# Side-chain changes in a minibinder against a Rhodobacterales Mrr domain protein

The target is a restriction endonuclease type IV Mrr domain-containing protein from Rhodobacterales.

Target sequence: MKNVFLARRIVRLIEGAKINVTTEAASHSAIAALLAAQGMDVRSEVRLSAKSRVDLMVETIAIEVKTGHRRADILRQIKRYSEIDEVSEVILATAIAFPKSIKELGGKKLHIASLSRGWL

Starting binder: SQDEAVEEILRQFEAAAERASPEVKRKILRYFEKAVSEYRPSRRMREKIRAFENRLREEIRRAERQ

This is the structural model for those sequences.
């Protein structure tokens, strides 16, 4: 079942919180805490296959936090998540400029959550 | 600086813990400890970390004594 409304809510929460992007691990943990405070069942470092582990997962929504990689490298990594049956939606939380016009990856919806660029 | 990063982490986690249930506060505490584990903060900042953790644990204990 597709969880598009839940994914949109998660994106709004992440973008509204102005998450500090000092490290990916700190951003990952802050997002997990934010979503848990909203009553969501958040799991971290979820192994989806022998070769795939996702930063965070809420129901069937995979959430990946990327702050310092090239767009092509990021897209290749999250495409692997979209190929896993347990994943219905993918959220990329990133400080890197991504066109929000990219709406699908591997036939599943891709949501971009823009992190605050408060680091210097 | 390391202290500036940890202070921002504190602010974010304090906001997340506000009005959270005891069960969610326990999860937030685990996430917080993981978030700060990669830093070597000053003594002053370690005291702030400990104060936040202790306050959150006390809030959990009070709520669970009902």
């Amino acid at each position: 079942m597709k969880n598009v409304f839940l994914a949109r809510r998660i994106v709004r929460l992440i973008e509204g919180a102005k998450i500090n992007v000092t490290t990916e691990a700190a951003s990952h943990s802050a997002i997990a805490a934010l979503l848990a405070a909203q009553g969501m069942d958040v799991r971290s470092e979820v192994r989806l296959s022998a070769k795939s582990r996702v930063d965070l997962m809420v129901e069937t929504i995979a959430i990946e936090v990327k702050t310092g990689h090239r767009r092509a490298d990021i897209l290749r990594q999250i495409k692997r998540y979209s190929e896993i049956d347990e994943v219905s939606e993918v959220i990329l939380a990133t400080a890197i400029a991504f066109p929000k016009s990219i709406k699908e990856l591997g036939g599943k919806k891709l949501h971009i959550a823009s992190l605050s660029r408060g680091w210097l | 600086s390391q202290d500036e990063a940890v202070e921002e982490i504190l602010r974010q986690f304090e906001a997340a813990a506000e009005r959270a249930s005891p069960e969610v506060k326990r999860k937030i505490l685990r996430y917080f400890e993981k978030a700060v584990s990669e830093y070597r903060p000053s003594r002053r900042m370690r005291e702030k970390i400990r104060a936040f953790e202790n306050r959150l644990r006390e809030e959990i204990r009070r709520a669970e004594r009902q």

All structures and outcomes here are computed rather than measured, with each variant ranked by how a structure prediction model rates its interface.

## Step 1: Q12V + I28W

Q12V + I28W ranks lower than the starting design, which is the reference until something beats it. In that design, binder Q12 on helix 1 rests against target I19, and binder I28 on helix 2 meets target A33. The model cannot place the variant with confidence, so there are no new contacts to read. Valine may be too short or tryptophan too bulky, but the pair doesn't separate those possibilities.

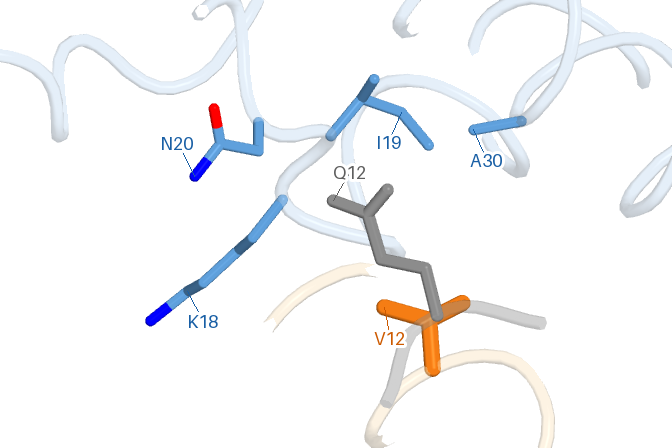
Q12V overlaid on the reference pose, with the old side chain in gray, the new one in orange and target K18, I19, N20 and A30 in blue. In every panel, a dashed line is a polar contact in that particular model; some don't hold up in repeat predictions, and the text doesn't count them.

## Step 2: I28M + Y39L

With I28M + Y39L, the binder comes out behind in the prediction. Methionine puts a flexible chain where the branched I28 meets target A33. Leucine removes the ring of Y39, a binder loop residue that grazes target T22, T23 and A26. No reliable pose emerges. Both replacements are hydrophobic, which suggests that hydrophobicity alone is not enough for at least one of these positions.

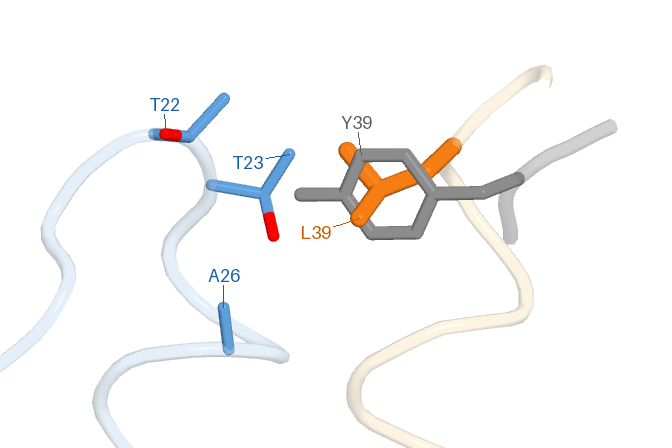
Y39L beside target T22, T23 and A26.

## Step 3: V24I + I28V

V24I + I28V ranks below the reference. On binder helix 2, V24 sits against target A36 and I28 against target A33. The first change adds a carbon and the second removes one, yet this is enough to leave the docking uncertain. Alanines on a helix offer a fairly rigid surface, so the fit may be sensitive to small differences in shape.

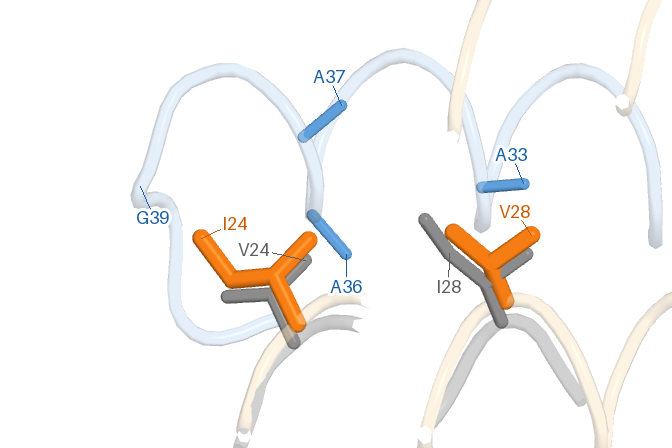
V24I + I28V with target A33, A36, A37 and G39.

## Step 4: A16S + A35R

The prediction puts A16S + A35R behind. Both binder alanines face target alanines, with A16 against target A33 and A35 against target A26. The variant has no dependable placement. A plausible cost is burying a hydroxyl or a long charged side chain against methyl groups, which cannot replace the hydrogen bonds those groups make with water.

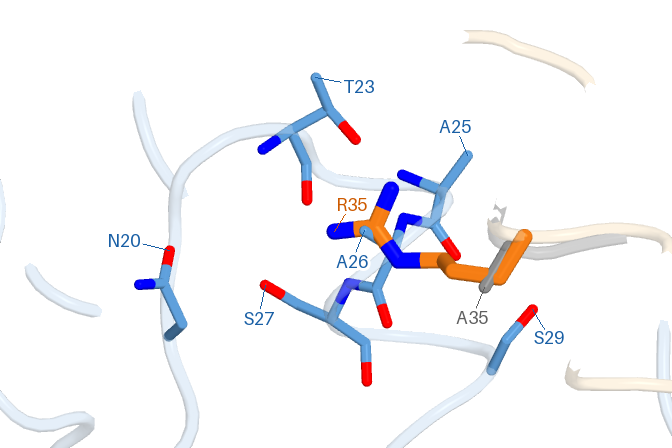
A35R overlaid on the reference pose, near target N20, T23, A25, A26, S27 and S29.

## Step 5: K34Y + E38Q

K34Y + E38Q ranks lower. In the reference, binder K34 forms a salt bridge with target E45, while binder loop residue E38 only brushes target T23 and A25. Tyrosine cannot supply the positive charge for that bridge. This could explain the drop, although the new pose is unresolved and E38Q may also contribute.

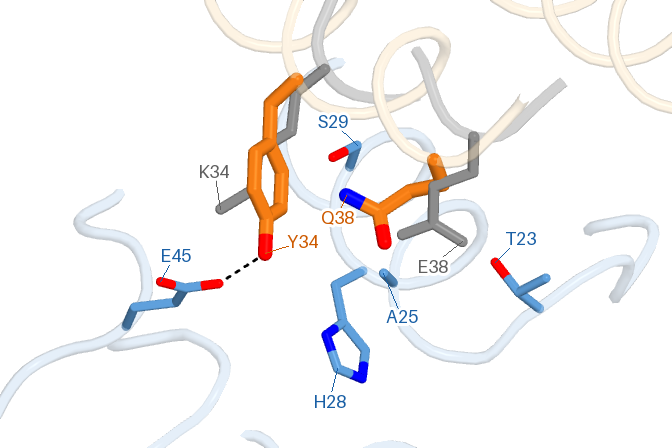
K34Y + E38Q alongside target T23, A25, H28, S29 and E45.

## Step 6: A5R + E38L

The A5R + E38L variant comes out behind in the prediction. Both binder positions start at the fringe of the interface, A5 on helix 1 near target T22, and E38 near target T23 and A25. The model finds no convincing arrangement for the variant, and such slight original contacts don't explain why.

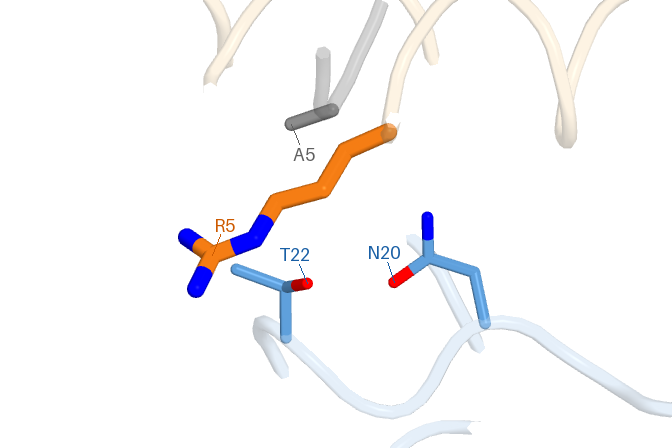
A5R next to target N20 and T22.

## Step 7: A5I + I9E

A5I + I9E ranks lower than the reference. On binder helix 1, A5 lies just within reach of target T22, and I9 of target A26. The changes add branched bulk at one site and a negative charge at the other. A carboxylate may be poorly suited to an alanine neighbor, but the modelled complex is too uncertain to confirm that.

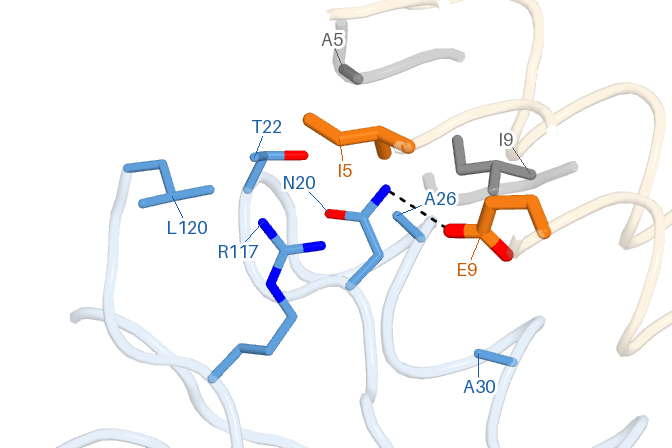
A5I + I9E with target N20, T22, A26, A30, R117 and L120.

## Step 8: E8K + I9F

Combining E8K + I9F leaves the design behind in the prediction. Binder E8 originally leans on target N20, and binder I9 skims target A26. Lysine reverses the charge in the neighborhood of target K18, while phenylalanine needs more room than isoleucine. Repulsion and crowding are both possible, with no trustworthy pose to decide between them.

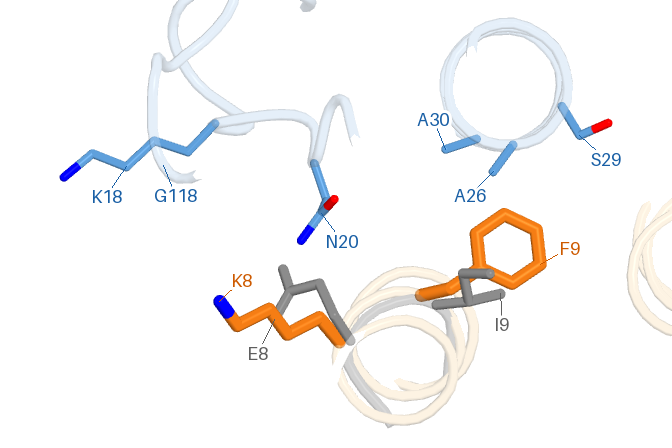
E8K + I9F overlaid on the reference pose, among target K18, N20, A26, S29, A30 and G118.

## Step 9: I9L + V24D

I9L + V24D ranks lower. Leucine keeps binder position 9 hydrophobic near target A26, whereas aspartate puts a charge where binder V24 covers target A36. Stripping water from that charge is the more obvious chemical cost. Still, the variant's binding mode is unclear, and neither change is tested alone.

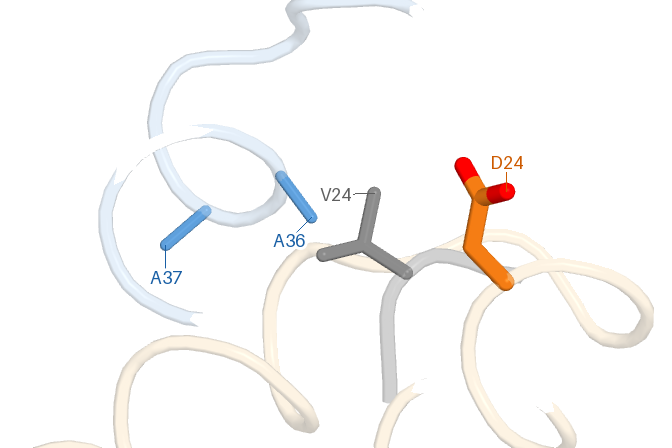
V24D facing target A36 and A37.

## Step 10: F13H + E38D

In the prediction, F13H + E38D falls behind the reference. Binder F13 on helix 1 spreads across target S29, A30 and A33, small residues that leave room for a flat nonpolar ring. Histidine is smaller and more polar, and may cover this patch less well. E38D shortens a binder side chain that hardly reaches target T23 and A25. The model does not settle on a pose.

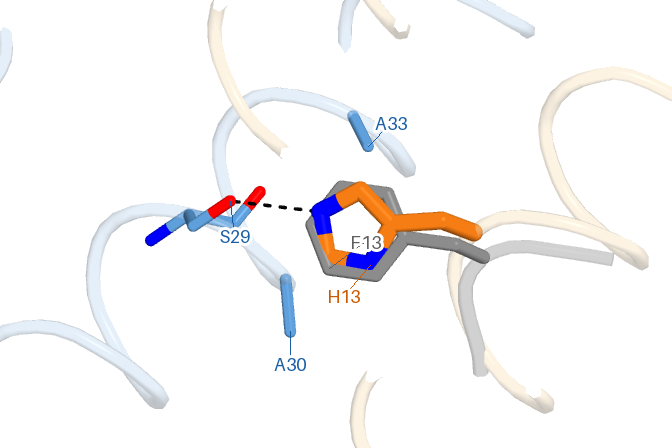
F13H over target S29, A30 and A33.

## Step 11: A16V + K34A

A16V + K34A ranks below the reference. Valine adds a branch close to the backbone where binder A16 meets target A33, and it is less favorable in a helix than alanine. K34A removes the binder's partner for target E45. Either could be responsible, since the variant gives no reliable contacts to compare.

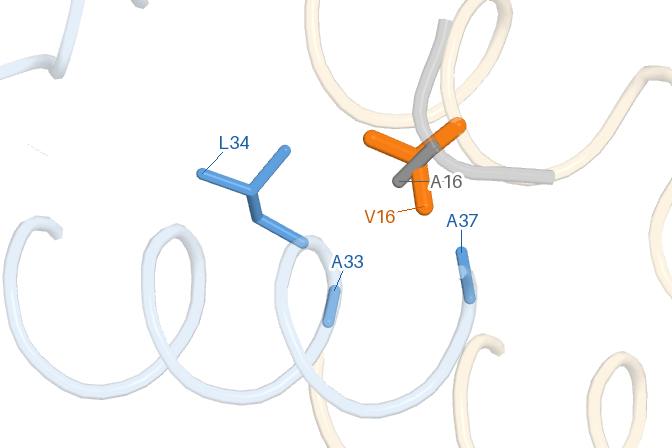
A16V near target A33, L34 and A37.

## Step 12: V24L + Y31E

With V24L + Y31E, the design ranks lower. Binder Y31 on helix 2 lies across target A32 and A33, and binder V24 meets target A36 farther along the same target helix. The variant cannot be positioned with any certainty. Trading a broad ring for a charge over alanines is a likely liability, though the larger leucine may matter too.

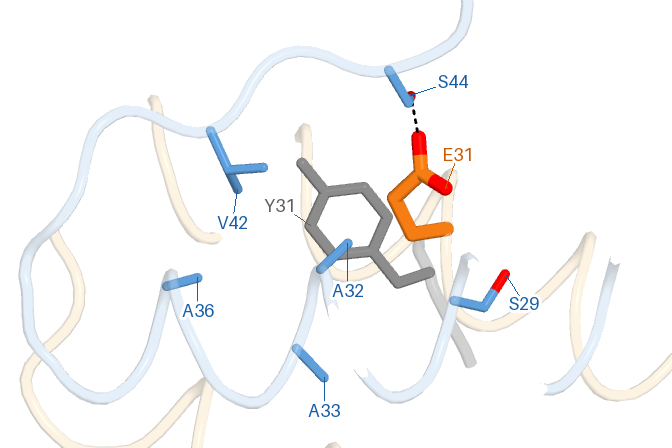
Y31E with target S29, A32, A33, A36, V42 and S44.

## Step 13: F13Y + E38D

F13Y + E38D comes out behind in the prediction. Tyrosine keeps the ring that covers target S29, A30 and A33 but adds a hydroxyl, and the docking is again unresolved. Binder position 13 may need a wholly nonpolar ring. However, this step shares E38D with step 10, so that loop change could account for both results.

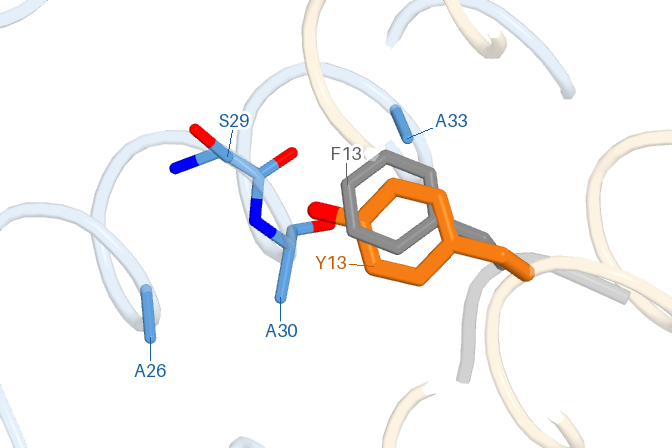
F13Y beside target A26, S29, A30 and A33.

## Step 14: E8D + Q12Y

E8D + Q12Y ranks far higher and becomes the reference. Where binder Q12 meets only target I19, Y12 lies against target K18, I19 and A30 and hydrogen-bonds to the backbone of A30. The ring thus spans a target loop and the neighboring helix. The shorter binder D8 draws back from target N20, making only light contact with it and with target W119.

Other contacts shift as well. Binder I9 settles against target N20, binder Y31 gains a backbone hydrogen bond with target S29, and binder A16 loses its contact with target A33. The broader coverage by Y12 looks like the main gain, but no variant separates it from E8D.

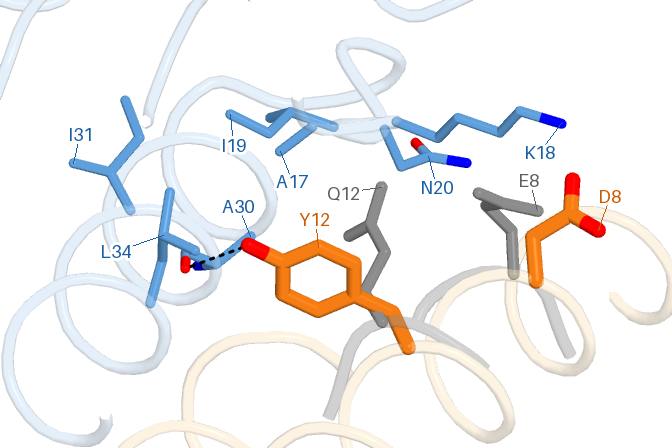
E8D + Q12Y among target A17, K18, I19, N20, A30, I31 and L34.

## Step 15: Y12F + A16L

Y12F + A16L comes out ahead of that new reference in the prediction, and both changes carry forward. Binder F12 gives up the hydrogen bond but stays against target K18, I19 and A30, suggesting that the ring matters more than the hydroxyl. Binder A16 only grazes target A37, whereas L16 reaches target A33 and L34.

Leucine offers more nonpolar reach than the serine or valine tried here earlier, which may explain the difference. The gain belongs to the pair, and it comes despite the loss of binder V24's contact with target A36 and binder Y31's hydrogen bond with target S29.

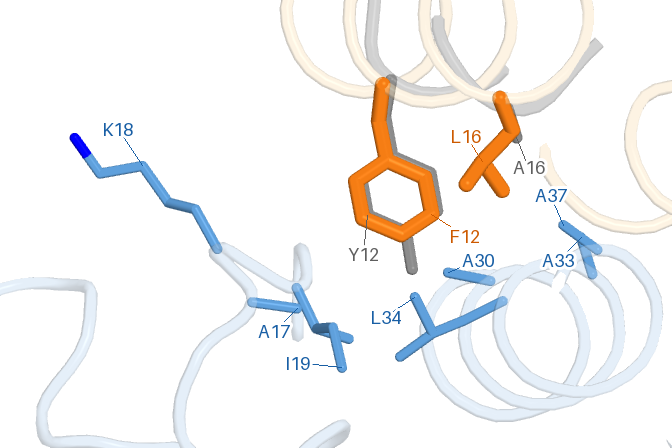
Y12F + A16L with target A17, K18, I19, A30, A33, L34 and A37.

## Step 16: A5S + Y39F

A5S + Y39F ranks higher than the step 15 reference and replaces it. Binder A5 scarcely reaches target N20 and T22, while S5 hydrogen-bonds to both. A small hydroxyl seems to suit this polar loop better than the bulk of arginine or isoleucine.

In the step 15 design, binder Y39 hydrogen-bonds to target T22 and rests on target T23. F39 loses that bond and lays its ring against both threonines. Target T22 therefore still has a polar partner, now on binder helix 1, though the share of each change is unknown.

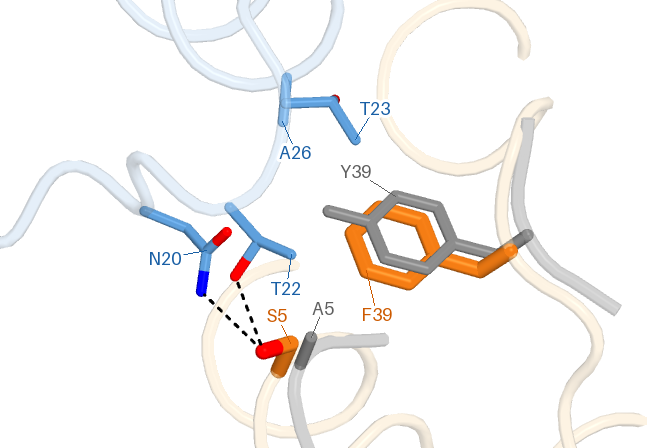
A5S + Y39F next to target N20, T22, T23 and A26.

## The resulting design: A5S + E8D + Q12F + A16L + Y39F

The step 16 design is the best overall. It ranks far higher than the start, and its interface is predicted with confidence.

Final binder: SQDESVEDILRFFEALAERASPEVKRKILRYFEKAVSEFRPSRRMREKIRAFENRLREEIRRAERQ

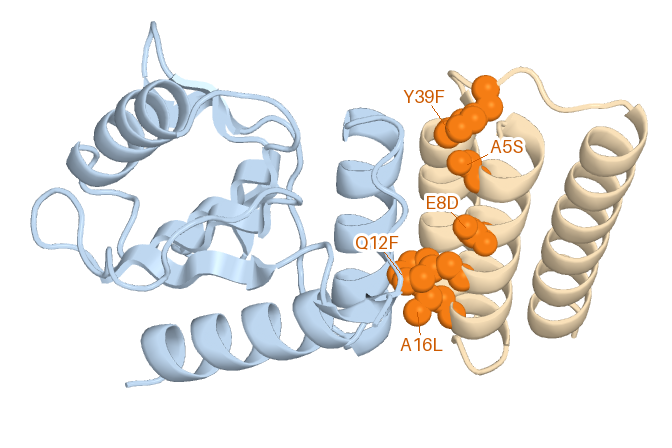
The whole final complex, with the target in pale blue, the binder in pale orange and side chains that differ from the start as orange spheres.

## What this target wants from a binder

The predictions favor nonpolar cover for the target's alanine-rich helix. Binder F13 covers target A30 and A33, L16 reaches target A33 and L34, V24 now meets target A37, and Y31 lies across target S29, A32 and A33. An aromatic ring at binder position 12 links this surface to target K18 and I19, apparently without needing a hydroxyl.

Around the target's N20 to T23 loop, the favored chemistry is mixed. Binder S5 supplies hydrogen bonds from a small side chain, while I9 and F39 provide nonpolar contact. The short acidic binder D8 rests against target W119.

The predictions argue against charges facing target alanines (binder positions 9, 24, 31 and 35), bulk at position 5, more polar rings at 13 and reshaping I28. Both variants that replace binder K34 also rank lower, although its salt bridge is not among the final contacts. All of these cautions come from paired changes with uncertain poses, so they are tentative for any single residue.